Side chains at the interface of a minibinder and a Brachyspira regulator

The target was a predicted transcriptional regulator from Brachyspira, possibly a single domain of it: MYIESDIIRGHIDAVVLHFLKDNDSYGYELSKLITDKTNGEYEINGQTLYSAIRRLEGKKLIESYWGDESQGGRRKYYKITEEGRKFLQEEREIWLFTKKIIDKLLDIE

The starting design was a minibinder of 93 residues: SPELAVALAAGLTEAEFREIVRVVLGNGKPSQAERERAVRLQVRGIAVARGVRSPAETERRIQAALARFRALNLDEKKARLFALFDELMEPNQ

Structure prediction before any mutation:
Amino acid sequence: MYIESDIIRGHIDAVVLHFLKDNDSYGYELSKLITDKTNGEYEINGQTLYSAIRRLEGKKLIESYWGDESQGGRRKYYKITEEGRKFLQEEREIWLFTKKIIDKLLDIE
Amino acid sequence: SPELAVALAAGLTEAEFREIVRVVLGNGKPSQAERERAVRLQVRGIAVARGVRSPAETERRIQAALARFRALNLDEKKARLFALFDELMEPNQ
């Protein structure tokens, strides 16, 4: 069973924001959190994740900062902004409505 | 892409940048040698971006990074490669 790449790509920004809503995180950790949440059923490509991070930064929905050295190098951490929290809430609501409408149209209970 | 432009300014070729992306950001299973090459390429680019002009100093930085990299477990290696990519993409930080 394969996930539709166009559908998942349309929601990656909200997914990243969701994983940042309670804890700051760094790029590799985010990719692992997303993969683990789906039990490996979706392994986000690093390019896809990096592109999402850059879009979110450009829209000021996240910020970045360099953390303390760990394992011989600094890590770049991302933090959700208040605008990011508003965007996440809106995207969750839109998804719930969209799923409801599509389920009706496809006779899915 | 803006990322390619940054890499080219750091003295990497387009082929070298694509190798970094494949190894660091891809979903494949690169070999240890491929990961070490990605370390070398990224550290070289970072050194160039920071104004290091001495080939000997660049090589010293590469070898130090490789020694530290070899001591890491697989998860730590993946995280380190990603961190180097972050640093390469921000040459003025």

The site combined target helices bearing Y28, K32, G46, Q47 and Y50, strands bearing W66 and K76, and loops around N45 and G72. The binder met it mainly with helix 5, along with helix 2 and the loop after it. All structures and binding effects described here were computed, not measured. Each mutant was made from and compared with the working design, meaning the best so far. Substitutions always refer to the binder, as do residues not marked as the target's.

1. K78E with D86S was predicted to bind more weakly. E78 still lay against target Y28, but the short S86 gave up the packing of aspartate against target K76. Removing an acid beside that lysine may have been the cost, although the substitutions were not separated.

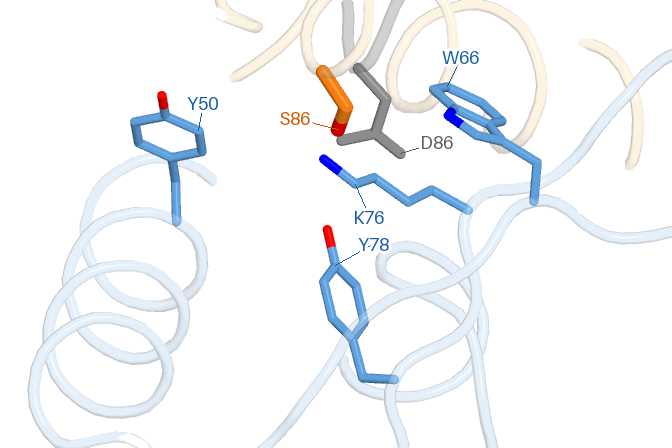
D86S near target Y50, W66, K76 and Y78, with the old side chain in gray, the new one in orange and target residues in blue. In every panel, a dashed line is a polar contact in that particular model; the text goes by what most predictions agree on, which may be fewer bonds.

2. D75P with K78Q had a strongly negative predicted effect. D75 had hydrogen-bonded to target Y28 and formed a salt bridge with target K32, while K78 rested on the same tyrosine. The mutant could not be placed reliably on the target. Proline cannot supply those polar bonds and may also have disturbed helix 5.

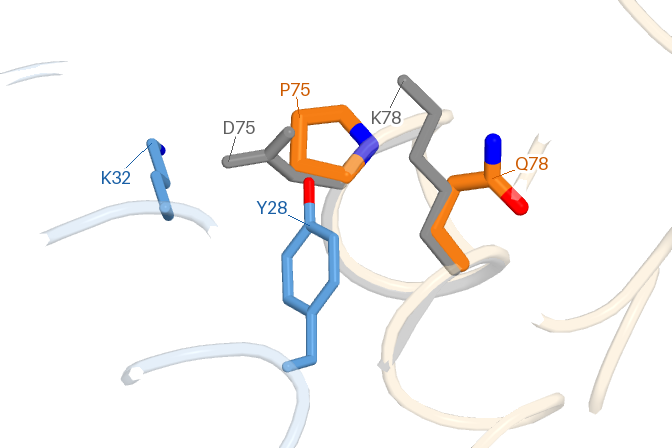
D75P and K78Q laid onto the working design's pose, beside target Y28 and K32.

3. The mutant carrying L72N and E76L was predicted to bind far more weakly. No dependable complex emerged. Both L72, in a loop, and E76, in helix 5, had only grazed target Q71, so their contacts did not explain so large a loss.

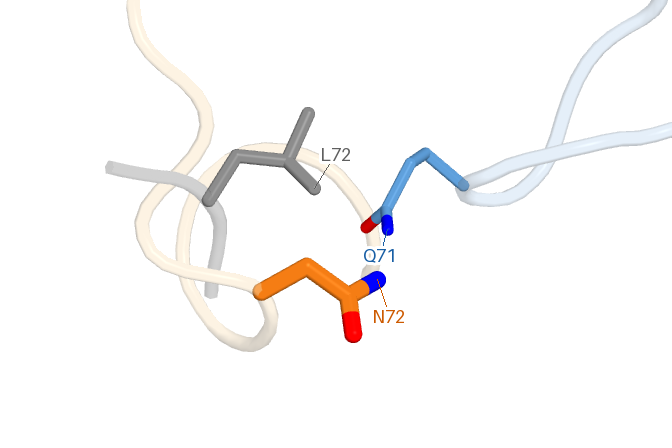
L72N superimposed on the working design's pose, near target Q71.

4. For L25T with D75Q, the predicted effect was strongly negative, and the binding mode became uncertain. In helix 2, L25 had packed against target G46 and Q47, with a backbone hydrogen bond to that glycine. Threonine is shorter and less suited to a helix, and glutamine lacks the charge to pair with target K32, so either could have contributed.

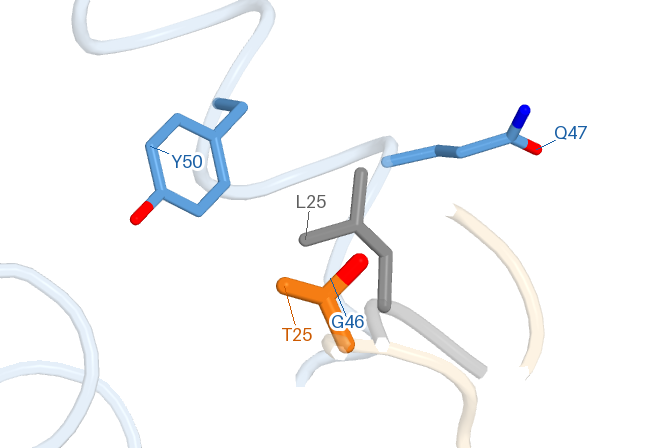
L25T with target G46, Q47 and Y50.

5. Much weaker binding was predicted for L25K with R80M, which yielded no trustworthy arrangement. Lysine put a charge where leucine had fitted closely against target G46 and Q47, and methionine replaced the helix 5 arginine resting on target G72. Burying a charge is usually costly, which offered one possible explanation.

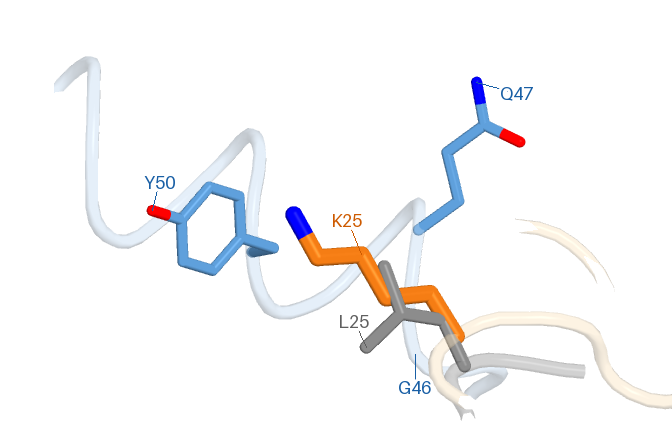
L25K beside target G46, Q47 and Y50.

6. N27I was predicted to bind far more weakly. This loop asparagine had hydrogen-bonded to the backbone of target E43 and lain against target N45. Isoleucine has no polar side-chain group and favors different backbone angles, so the loop's shape may have suffered too. Its own contacts could not be assigned reliably.

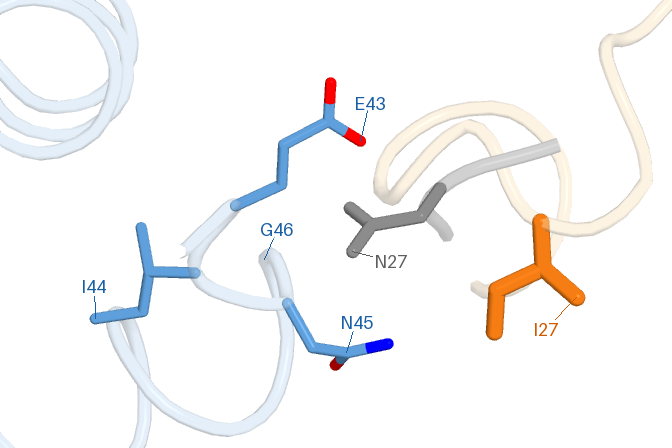
N27I laid onto the working design's pose, with target E43, I44, N45 and G46.

7. D75Y with A83F gave a large negative predicted effect. Y75 hydrogen-bonded to target Y26 and touched target Y28 and K32, but the original hydrogen bond and salt bridge were gone. F83 reached target W66 and R74, where alanine had only brushed the arginine. Meanwhile F82 lost target Y50 and D86 lost target K76, suggesting that the added rings unsettled helix 5.

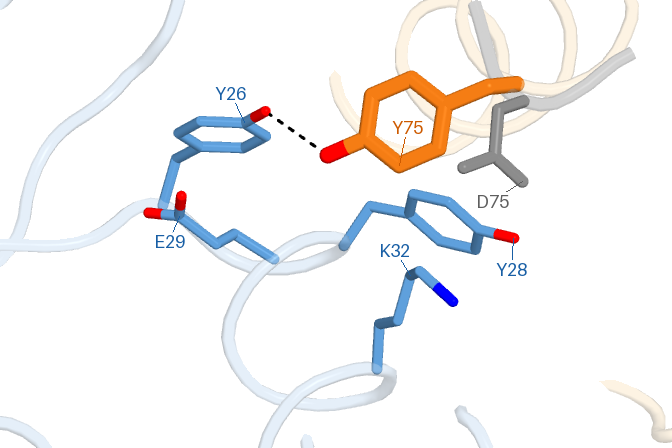
D75Y among target Y26, Y28, E29 and K32.

8. With E76W, binding was predicted to be much weaker, and the complex was poorly defined. The glutamate had made only marginal contact with target Q71. A bulky ring or the loss of charge might have been unfavorable there, but the contacts gave no clear reason.

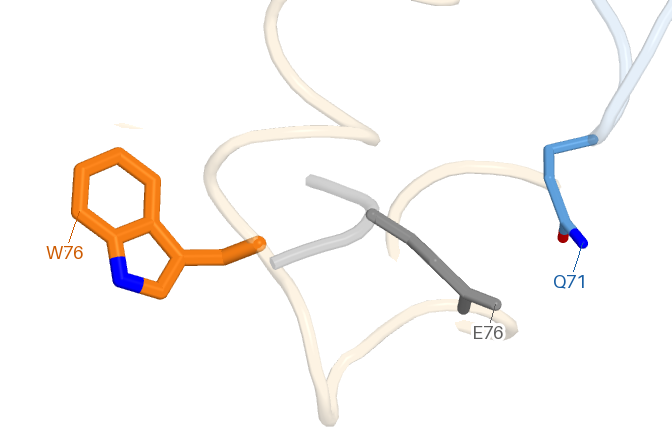
E76W superimposed on the working design's pose, near target Q71.

9. L25F had a negative predicted effect. Phenylalanine still touched target G46 but lost the backbone hydrogen bond to it and the packing against target Q47. N27 also lost its bond to target E43. The larger ring probably hindered the close approach of the two backbones.

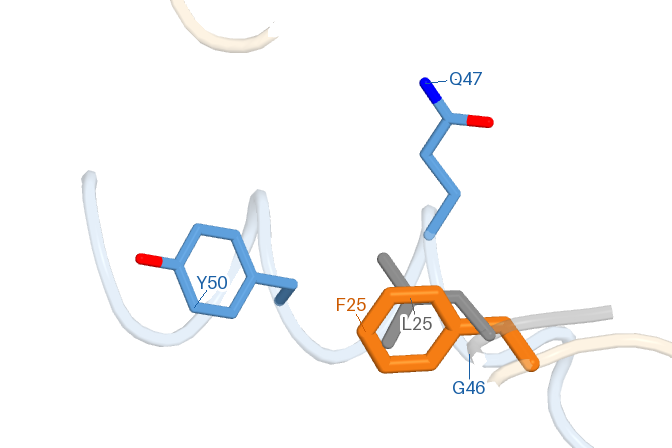
L25F with target G46, Q47 and Y50.

10. K78D left predicted binding about the same and was not kept. Aspartate lay against target Y28 as lysine had, although F82 lost contact with target Y50. A positive charge at position 78 thus seemed unnecessary, which pointed to D86S as the likelier cause in mutant 1.

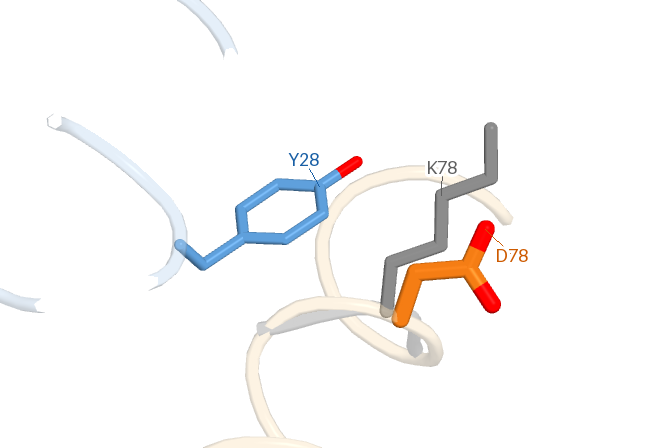
K78D beside target Y28.

11. A79I with F82Q was roughly neutral in the prediction and was not carried forward. F82 had covered target G27, Y28 and Y50, whereas glutamine scarcely reached the last of these. I79 extended the contact of alanine with target Y28 to target Y26 and R75. Elsewhere, L25, R68 and L72 gained contacts, while N27 lost its hydrogen bond and D75 its salt bridge. Gains and losses may have cancelled.

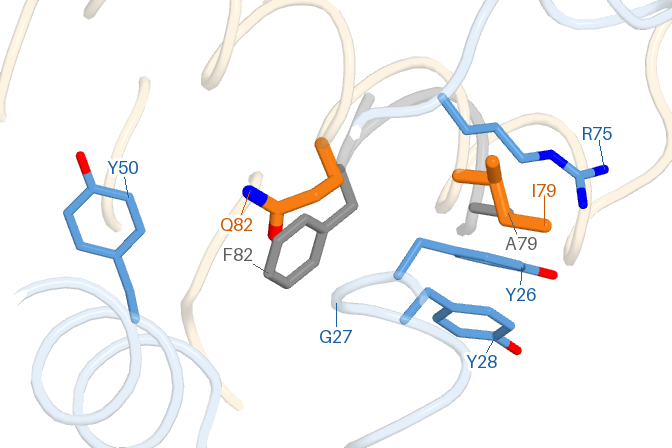
A79I and F82Q with target Y26, G27, Y28, Y50 and R75.

12. L25S with E87F was predicted to bind far more weakly, with no reliable placement. Serine offers little of the nonpolar surface that leucine had presented to target G46 and Q47. E87, in helix 5, had only skimmed target W66 and R74, and the share of the loss due to its replacement was unknown.

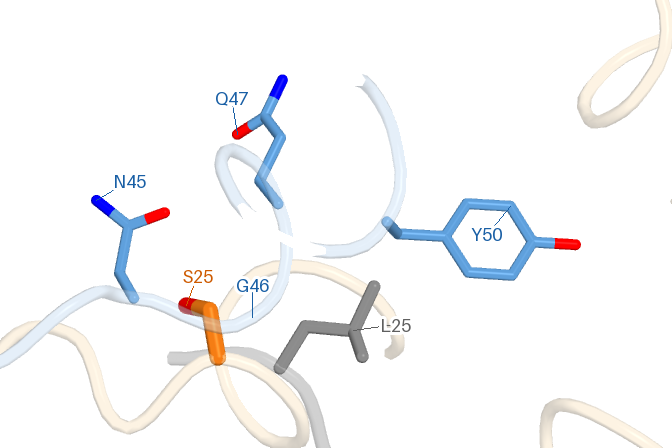
L25S near target N45, G46, Q47 and Y50.

13. The predicted effect of R68L with E87I was strongly negative. R68 had reached from helix 4 to target G72, and E87 had sat at the fringe of the interface. The mutant's position on the target was uncertain, and these modest contacts did not account for the size of the change.

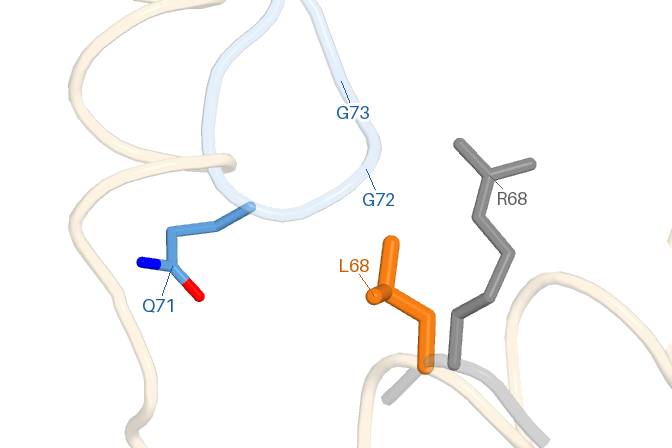
R68L laid onto the working design's pose, near target Q71, G72 and G73.

14. F82S was predicted to bind more weakly. In place of a ring spanning target G27, Y28 and Y50, serine made only a glancing contact with target Y28. N27 lost its bond to target E43, and R80 came away from target G72. The small side chain probably left this patch underfilled.

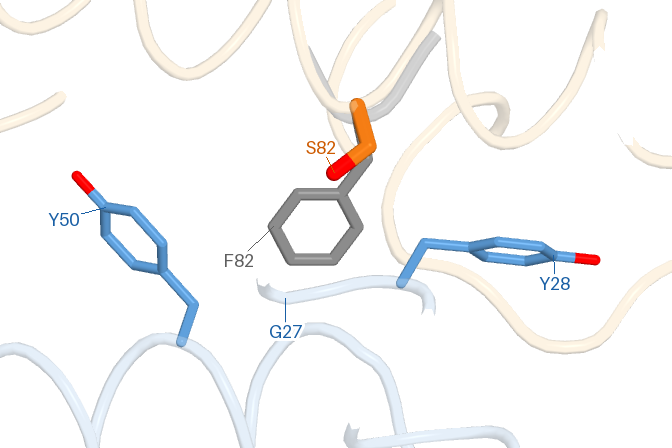
F82S with target G27, Y28 and Y50.

15. For D75T with E76N, far weaker binding was predicted, and no convincing complex formed. The pair removed adjacent acids from helix 5, one bonded to target Y28 and K32 and the other just reaching target Q71. Every mutant that replaced D75 fared badly, consistent with a need for its carboxylate, though each carried a second substitution.

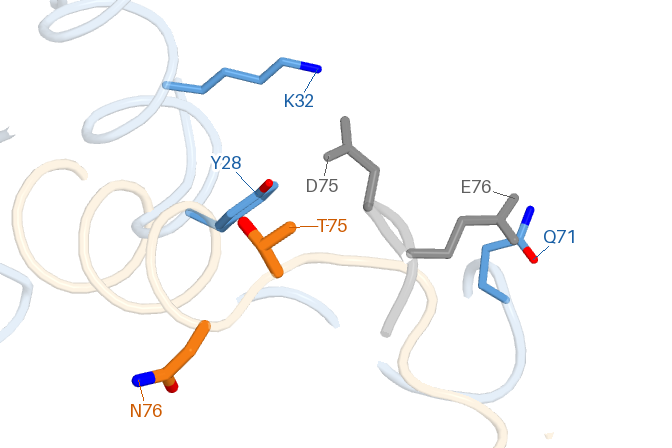
D75T and E76N superimposed on the working design's pose, with target Y28, K32 and Q71.

16. F82T had a negative predicted effect. Like serine, threonine hardly reached target Y28 and gave up the packing against target G27 and Y50, and N27 again lost its bond to target E43. An extra methyl group seemed a poor substitute for a ring.

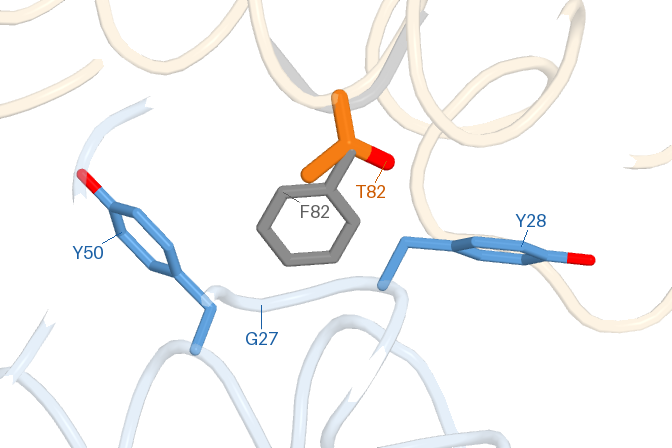
F82T beside target G27, Y28 and Y50.

17. E87Q was predicted to bind more tightly and became the working design. Where glutamate had barely engaged, glutamine packed against target W66 and hydrogen-bonded to the backbone of target R74. An amide can donate a hydrogen bond to a backbone carbonyl, which a carboxylate cannot, and this plausibly explained the gain. R50 also no longer lay near the like charge of target R74, while F82 lost contact with target Y50.

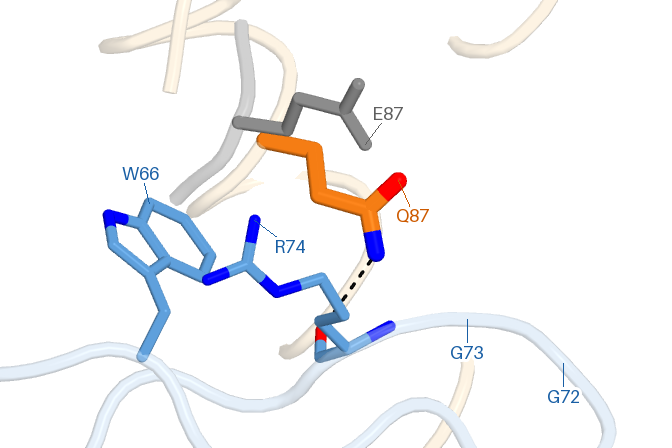
E87Q with target W66, G72, G73 and R74.

18. Adding A83Y gave a strongly negative predicted effect. In the new working design, A83 had nestled against target R75. Tyrosine instead lay against target R74 and bonded to its backbone, but F82 lost target Y28 and D86 lost target W66. As in mutant 7, a ring at position 83 appeared to gain contacts at its neighbors' expense.

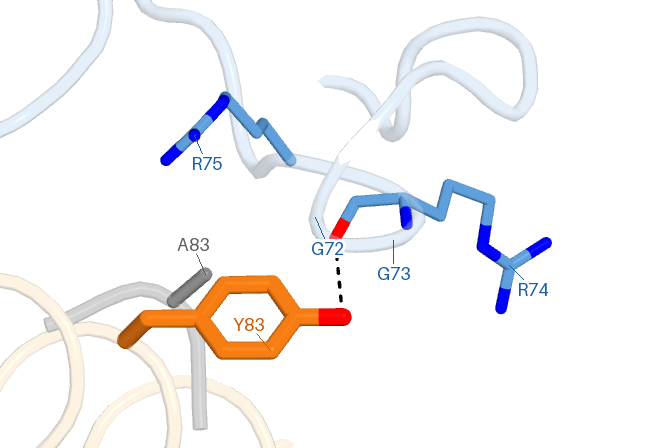
A83Y near target G72, G73, R74 and R75.

19. R40A with F82W was predicted to bind far more tightly, and both substitutions were kept. Tryptophan retained the contacts of phenylalanine with target G27 and Y28 and extended to target G46 and L49, probably filling the space between these helices better. Position 40, in helix 3, had no stable target contact before or after. F82W was therefore the likelier cause, but it was not tested alone.

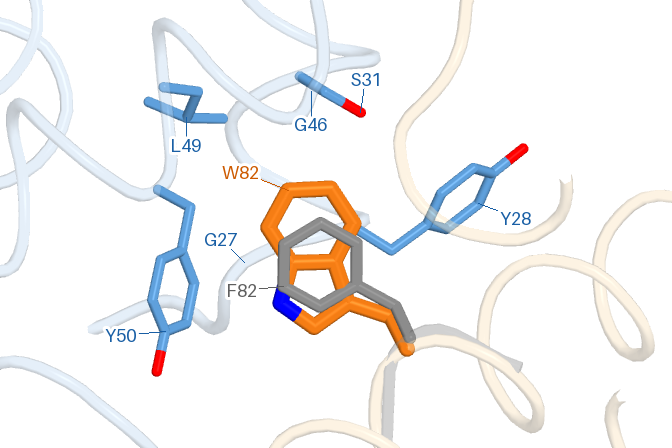
F82W among target G27, Y28, S31, G46, L49 and Y50.

The best design overall carried R40A, F82W and E87Q, had a confidently modelled interface, and was predicted to bind far more tightly than the start: SPELAVALAAGLTEAEFREIVRVVLGNGKPSQAERERAVALQVRGIAVARGVRSPAETERRIQAALARFRALNLDEKKARLWALFDQLMEPNQ

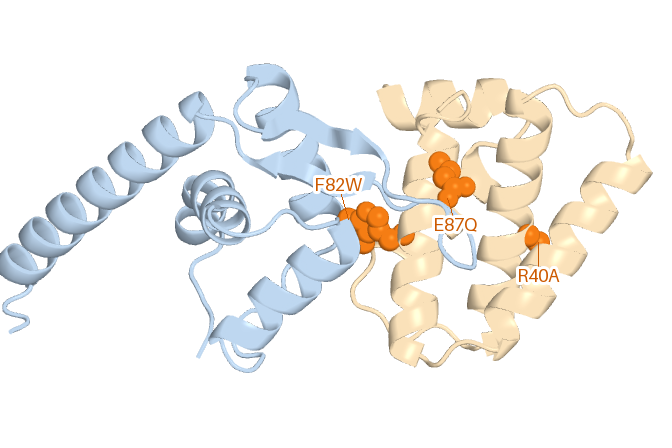
The whole final complex, with the target in pale blue, the binder in pale orange and the side chains from R40A, F82W and E87Q as orange spheres.

Against this target, the predictions favored an interface carried by binder helix 5. The best design placed a large aromatic side chain, W82, against target G27, Y28, G46 and L49, and a neutral amide, Q87, beside target W66 and the backbone of target R74. Alanine suited position 83 better than a ring. Paired substitutions suggested, less firmly, keeping aspartates at 75 and 86 opposite target K32 and K76, whereas position 78 tolerated either charge. At the neighboring patch, the predictions favored leucine at 25 against target G46 and Q47, and asparagine at 27 by the backbone of target E43. They argued against small polar residues at 82, aromatic rings at 25 or 83, isoleucine at 27 and tryptophan at 76.